# Nanobody variants against a bacterial cupin type-2 domain-containing protein

Target, a cupin type-2 domain-containing protein: MKQAINSTGTPMYLTNESEHDYRFGEYGPKYLTKGPRVHFGIVVITPGEAHPCHKHKTQEESFLVLEGECAVYVDGERVLIKQGDYLRCEPGESHLFRNESDKDFKSVFVKAPYSAEKDSVYIDWQPGQPFFKEE

Starting nanobody (VHH), numbered sequentially along the chain: QLQLVESGGGLVQAGGSLRLSCTASGSTVFMGWFRQGPGKEREFVAVIQVITGSTYYVDSVKGRFTISRDNAKNTLYLQMNSLKSEDTAVYYCAAIAFRSGPDFYYWGKGTRVTVSS

The predicted pose of the binder on its target:
């Protein structure tokens, strides 16, 4: 986005989530905005599905659960998040989401600060393996 | 750097079947198919998560298309059955590579599927 502002206008941005497509049709992440200061989106994870473990080099990533529940492994430690919960992962904290329930999980996610360059890396880790943090 | 090479496209009569293949040159976390019909935007068709084997499909192909992967050959397949004229499109293989992280797609050049009535 971006537009020059006339003398009294505002550069606000309004969008509806229905105007944006999930990565996998009706599932996975979708971004409502990428920038200028954050990435903001919505993620859906179906029952029994896992999003592979990854971390962000410089960004924090936070979540507000809209529907359902999901197990999250933060640096290998399992926590259960459910509707209304807020979770923040610091830069360098790996996270793996696994929907161990029988219902869809839906959450807002925010990555801050905005990065035009790749900031995420996958971690080769699965639940049940020993976790060794590398930094 | 990940290379994706599709094959298997062609002309087929409605009700027929076709199998698409896509070979990847390196490690992937997700592999899938997108398609672009005449005058339409590219749309998601199917994806497989490489590690778990979990699959996702757009509703219009459920029960007719099956995505699968041969790990030994690093090859993705799309079995398309009960084809309809609406399935006419260029089909693109897509992947997310392990080394590039979750935010970057690699794309093949596409293979054309034409379904005649």
């Amino acid at each position: 986005m971006k537009q020059a502002i006339n003398s009294t206008g505002t550069p606000m941005y309004l969008t509806n989530e229905s105007e944006h497509d999930y990565r996998f049709g009706e599932y996975g992440p979708k971004y409502l905005t990428k920038g200028p200061r954050v990435h903001f989106g919505i993620v859906v994870i179906t029952p029994g599905e896992a999003h592979p473990c990854h971390k962000h080099k410089t960004q924090e990533e936070s979540f507000l659960v809209l529907e359902g529940e999901c197990a999250v492994y933060v640096d290998g430690e399992r926590v259960l998040i459910k509707q209304g919960d807020y979770l923040r992962c610091e830069p360098g904290e790996s996270h793996l989401f696994r929907n161990e329930s029988d219902k869809d999980f839906k959450s807002v996610f925010v990555k801050a600060p905005y990065s035009a360059e790749k900031d995420s890396v996958y971690i080769d880790w699965q639940p049940g393996q020993p976790f060794f943090k590398e930094e | 750097q990940l290379q994706l090479v599709e094959s298997g496209g062609g002309l087929v009569q409605a009700g027929g079947s076709l199998r698409l293949s896509c070979t990847a040159s390196g490690s992937t976390v997700f592999m899938g198919w997108f398609r672009q019909g005449p005058g339409k935007e590219r749309e998601f068709v199917a994806v497989i998560q490489v590690i778990t084997g979990s699959t996702y499909y757009v509703d219009s192909v459920k029960g007719r298309f099956t995505i699968s992967r041969d790990n030994a050959k690093n090859t993705l397949y799309l079995q398309m059955n009960s084809l309809k004229s609406e399935d006419t499109a260029v089909y693109y293989c897509a992947a997310i590579a392990f080394r590039s992280g979750p935010d970057f797609y690699y794309w093949g050049k596409g293979t054309r599927v034409t379904v005649s009535s």

All structures and binding effects were computed rather than measured.

## Y105S

Introduced into the starting nanobody, the first reference, Y105S was predicted to impair binding. Binder Y105 had rested against target R23 and hydrogen-bonded to it. Serine probably could not replace a ring lying along an arginine, but the mutant's pose was too uncertain to confirm this. The reference was unchanged.

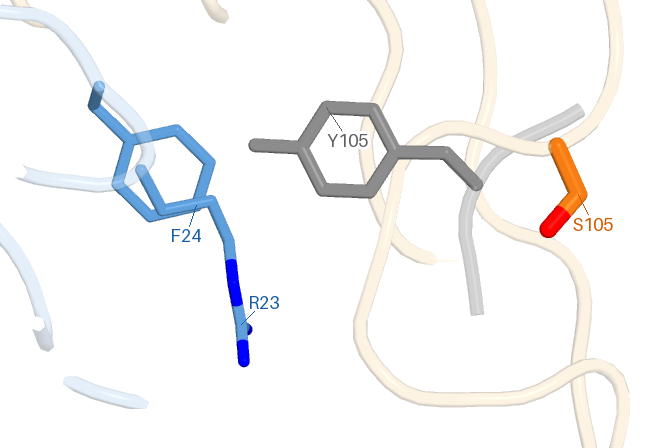
Y105S near target R23 and F24, with the old side chain in gray, the new one in orange and target residues in blue. The close-ups each come from a single predicted structure, whose polar contacts are dashed; a bond that most other predictions lack is treated as absent in the text.

## A97P+Y105F

The A97P+Y105F mutant was modelled to bind more tightly than the reference. Binder A97 had only grazed target Y122, whereas the P97 backbone accepted a hydrogen bond from target K118. Binder F105 gave up the hydrogen bond to target R23 but lay against both R23 and F24. Elsewhere, binder F30 gained target H51, while binder I96 and P102 lost contacts. Proline may have stiffened the binding loop, and phenylalanine may have suited its aromatic neighbour, but this comparison could not divide the credit. The mutant became the reference.

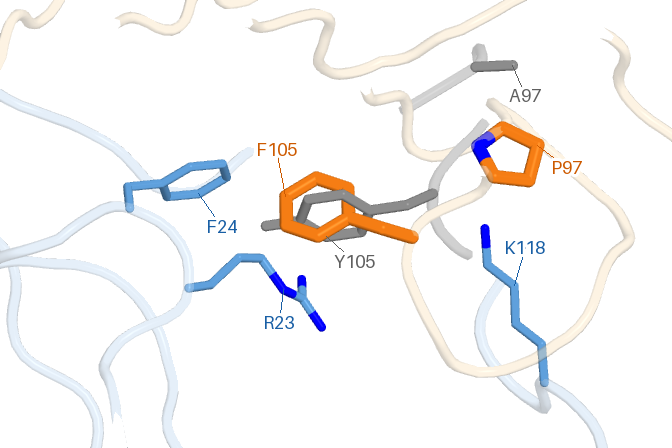
A97P+Y105F with target R23, F24 and K118.

## F105W

F105W in the binder was expected to leave affinity about the same. Tryptophan met target R23 and F24 just as phenylalanine had, suggesting that the site had room for a larger ring but offered it nothing extra. F105 was retained.

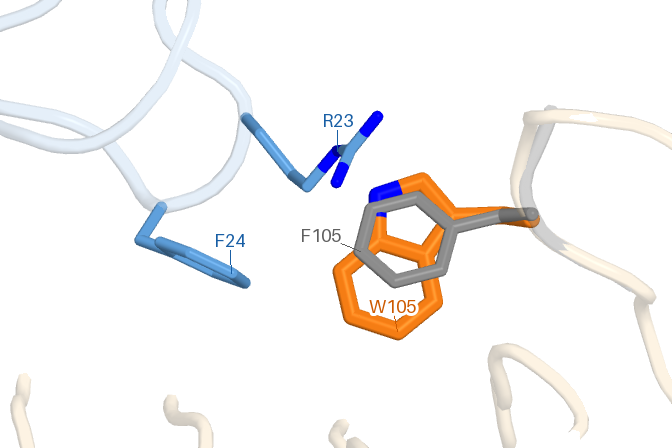
F105W beside target R23 and F24.

## Q49E

Placed in the reference, Q49E weakened predicted binding. Binder Q49 had hydrogen-bonded to target E49 and to the backbone of target A50. Glutamate kept the contact with target P52 but lost these bonds, plausibly because it lacked the amide's donor group and brought negative charge near an acidic residue. The mutation was set aside.

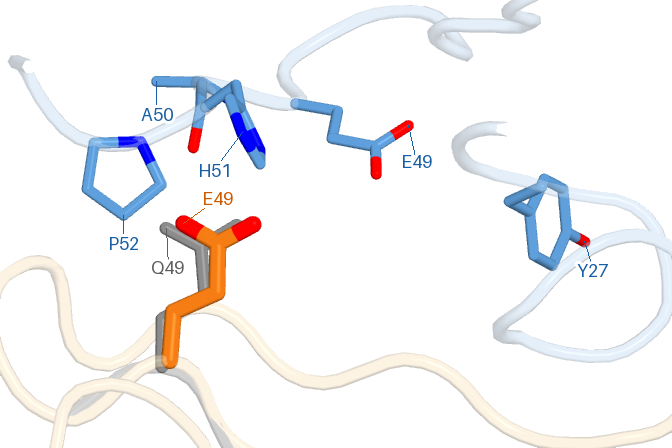
Binder Q49E with target Y27, E49, A50, H51 and P52.

## F30A

The F30A mutant was predicted to bind far less tightly than the reference. The ring of binder F30 had nestled among target F24, H51 and P52, a surface that a methyl group could hardly cover. Lost packing was the likely cause, although no reliable pose emerged for the mutant. F30 stayed.

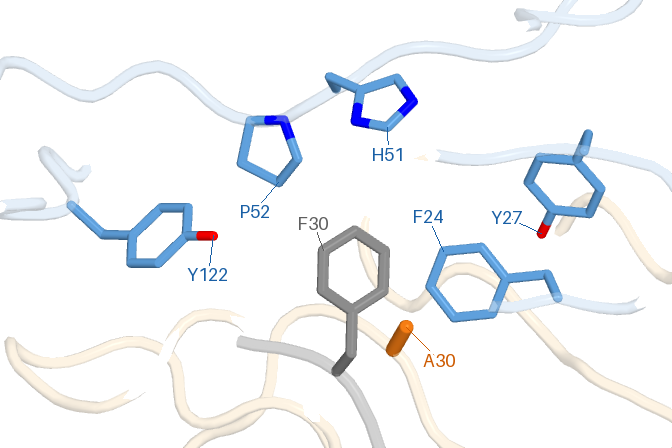
F30A with target F24, Y27, H51, P52 and Y122.

## F104D

F104D in the binder was expected to raise affinity. In the reference, binder F104 had made no consistent contact with the target. Aspartate formed a salt bridge with K34, on a target strand, and binder Q49 gained a hydrogen bond to target Y27. An idle hydrophobic group had apparently been exchanged for a complementary charge. This mutant became the reference.

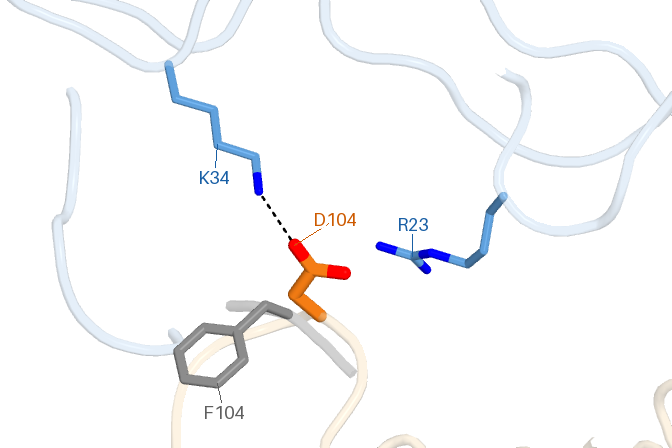
F104D with target R23 and K34.

## F105Y

Swapped into the reference, F105Y impaired computed binding. The restored tyrosine touched target R23 and hydrogen-bonded to its backbone, but no longer met target F24. The bonds from binder Q49 to target Y27 and from binder P97 to target K118 also disappeared. The added hydrogen bond seemingly did not repay these losses. F105 was kept, and the result suggested that Y105F had contributed to the earlier double mutant's gain.

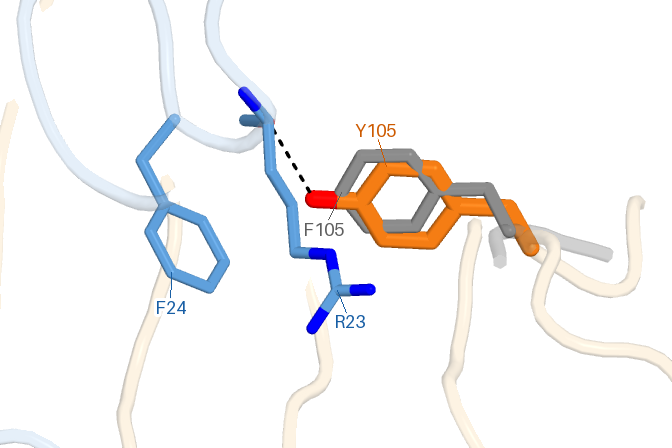
F105Y beside target R23 and F24.

## F30T

The F30T mutant was modelled to bind much more weakly than the reference. Threonine still reached target F24, but not H51 or P52, and binder Q49 lost its bond to the target A50 backbone. A new backbone hydrogen bond from binder R99 to target K118 did not compensate. The short, branched side chain appeared unable to span the patch that the ring had covered, and it was not carried forward.

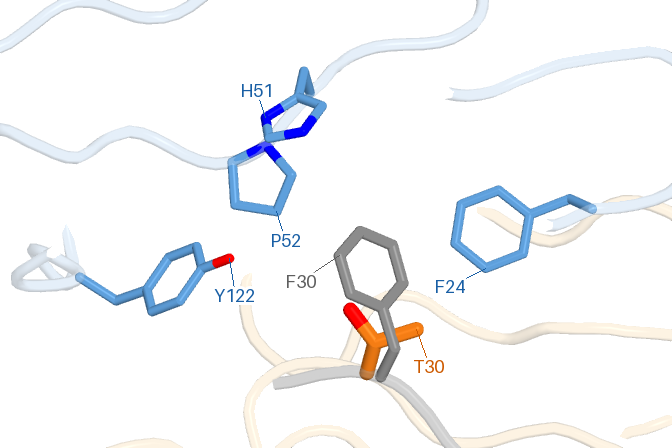
F30T with target F24, H51, P52 and Y122.

## F30Y+D104W

F30Y+D104W in the binder was expected to lower affinity sharply. Binder Y30 kept target F24 and P52 but lost H51, while binder W104 leaned on target K34 without the salt bridge. Hydrogen bonds from binder Q49 and S54 to target Y27 and E49, respectively, vanished, although binder D103 gained one to target S120. A poorly accommodated hydroxyl, the missing charge or both could have been responsible, as neither mutation was tested alone. The reference stood.

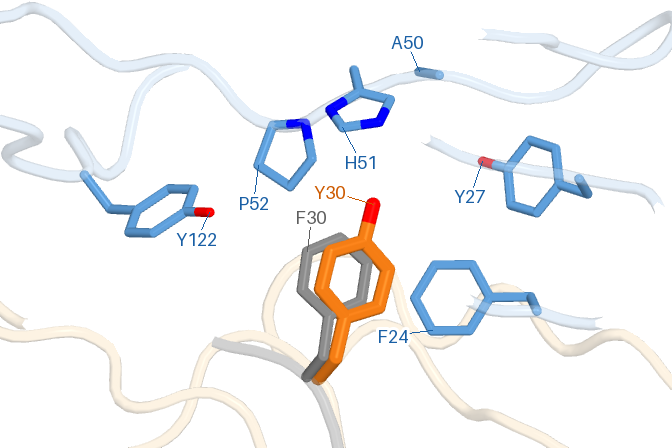
The F30Y mutation with target F24, Y27, A50, H51, P52 and Y122.

## R99D

Introduced into the reference, R99D made little difference to predicted binding. Arginine and aspartate each merely brushed target K118, and binder D103 gained a hydrogen bond to target S120. Tolerance of a charge reversal suggested that this side chain mostly faced solvent, where an acid gained little from having a lysine nearby. R99 was retained.

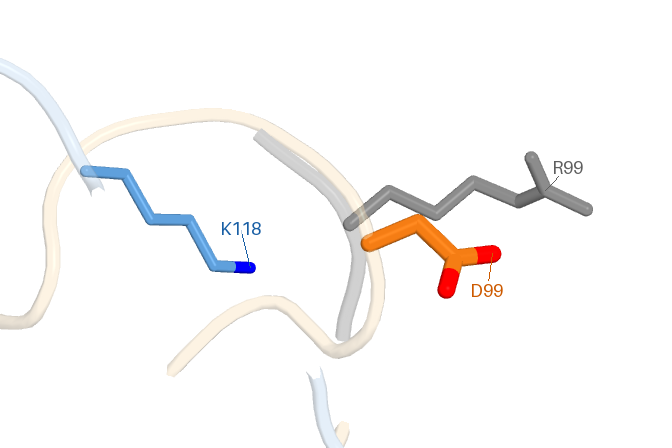
R99D near target K118.

## G101D+F105Y

The G101D+F105Y mutant was predicted to bind far less tightly than the reference. Binder G101 had shared a backbone-to-backbone hydrogen bond with target K118, whereas aspartate only rested against that residue. Binder Y105 again lacked the contact with target F24. Binder P102 gained contacts, but P97 lost its bond to target K118, and D103 its salt bridge to target K111. Because F105Y alone had cost less, G101D probably added to the damage by disturbing the loop's close approach. Neither was kept.

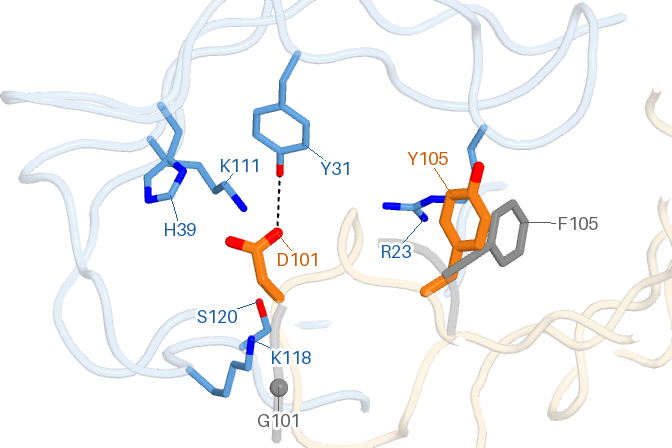
G101D+F105Y, with the old binder laid onto the new pose, near target R23, Y31, H39, K111, K118 and S120.

## F30E

F30E in the binder was expected to reduce affinity greatly. Glutamate formed a salt bridge with target R23 but abandoned F24, H51 and P52. Binder V29 also lost target P52, and binder Q49 and S54 lost hydrogen bonds. An ion pair seemed a poor substitute for aromatic packing at this position, and F30 remained.

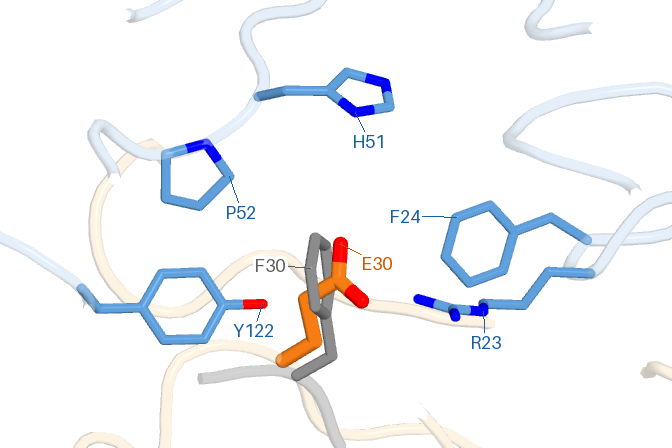
F30E with target R23, F24, H51, P52 and Y122.

## T55S

Placed in the reference, T55S left computed binding essentially unaltered. Both side chains made only marginal contact with target E49, so the threonine methyl group probably contributed little. The reference kept T55.

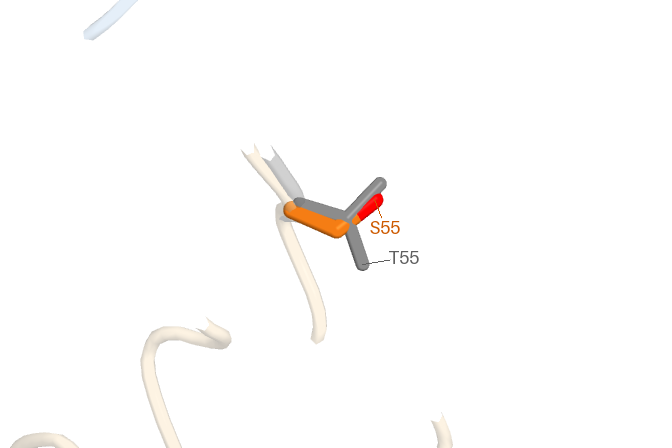
T55S, with no target residue close enough to be drawn.

## Q49W

The Q49W mutant was modelled to bind more tightly than the reference. Glutamine had touched target P52 and hydrogen-bonded to target Y27 and the A50 backbone. Tryptophan instead lay among target F24, Y27, P52 and Y122, and hydrogen-bonded to Y122.

Its neighbours adjusted. Binder V29 and F30 left target P52 and gained target K118 and R23, respectively; binder I51 reached target Y122; and binder S54 lost its bond to target E49. The indole probably suited this ring-lined site because it combined a broad nonpolar face with a hydrogen-bond donor. The mutant became the reference.

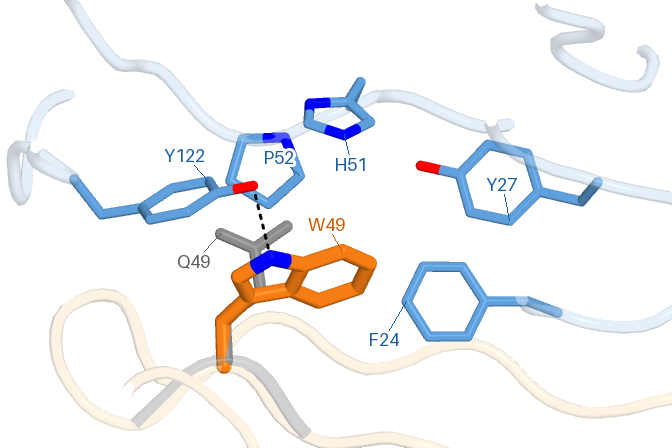
Q49W, with the old binder laid onto the new pose, among target F24, Y27, H51, P52 and Y122.

## D103K

D103K in the binder was expected to lower affinity. Aspartate had formed a salt bridge with target R23, made a backbone hydrogen bond with K34 and lain against K118. Lysine retained only a glancing contact with target K118, presumably because its charge was unwelcome among these basic residues. Binder W49 also lost its hold on target Y122, and new contacts, including a backbone bond between binder F98 and that tyrosine, did not make up the difference. D103 stayed.

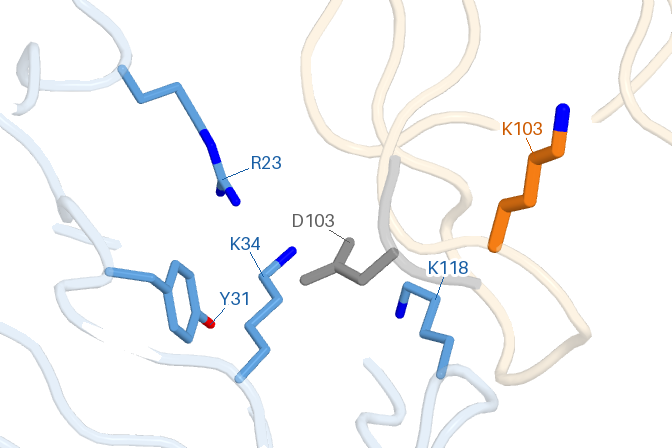
D103K with target R23, Y31, K34 and K118.

## G101R

Swapped into the reference, G101R impaired predicted binding. The glycine backbone had hydrogen-bonded to target E117 and K118, whereas arginine only skimmed target A116 and E117. Binder P97, R99 and D103 also lost their contacts with target K118. Together with the G101D-containing mutant, this suggested that a side chain of either charge hindered the backbone fit that glycine allowed. The mutation was not adopted.

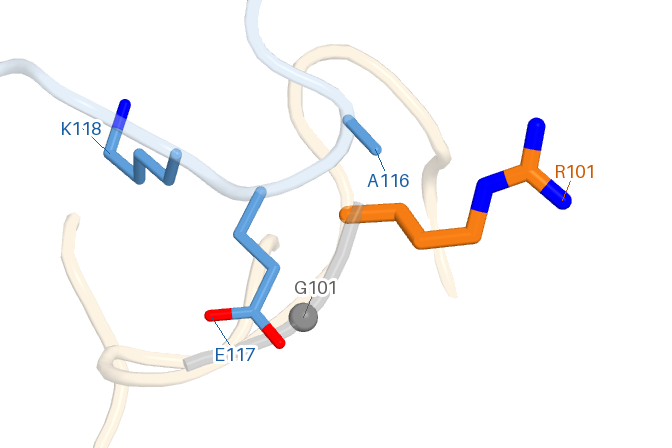
G101R with target A116, E117 and K118.

## Q49W+A97P+F104D+Y105F

The best design of the series carried Q49W+A97P+F104D+Y105F. Its predicted binding was far better than that of the starting nanobody, and its interface was modelled with moderate confidence.

Final sequence: QLQLVESGGGLVQAGGSLRLSCTASGSTVFMGWFRQGPGKEREFVAVIWVITGSTYYVDSVKGRFTISRDNAKNTLYLQMNSLKSEDTAVYYCAAIPFRSGPDDFYWGKGTRVTVSS

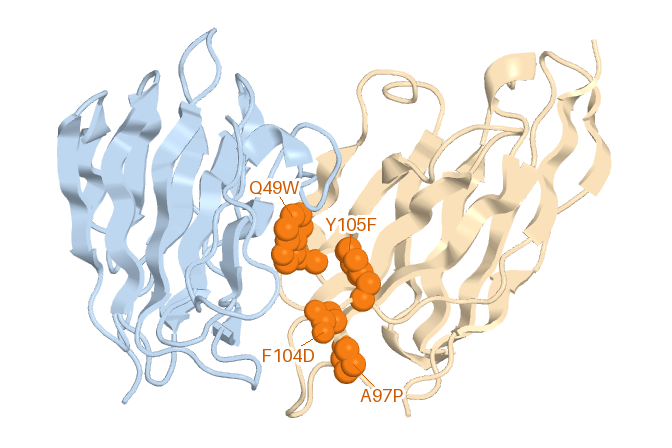
The final complex, with the target in pale blue, the binder in pale orange and the side chains that differ from the start as orange spheres.

## What the target wanted from a binder

The predictions favored aromatic side chains against the target surface formed by R23, F24, Y27, P52 and Y122. Binder position 30 was especially sensitive, as every mutant lacking its phenylalanine fared far worse. Tryptophan was preferred at position 49 to glutamine, which in turn outranked glutamate. Position 105 accepted phenylalanine or tryptophan and did less well with tyrosine or serine.

The target's basic residues favored acidic partners placed to form salt bridges: binder D103 for target R23, and binder D104 for target K34. The target loop at E117 and K118 was held largely through the binder's backbone, which favored glycine at 101. Binder P97 joined this network, although its own contribution was never isolated. Binder positions 55 and 99 tolerated the substitutions tried.

The predictions argued against small or polar residues at binder position 30, negative charge at 49, positive charge at 103 and charged side chains at 101. They also disfavored trading away aromatic packing for an isolated hydrogen bond or salt bridge.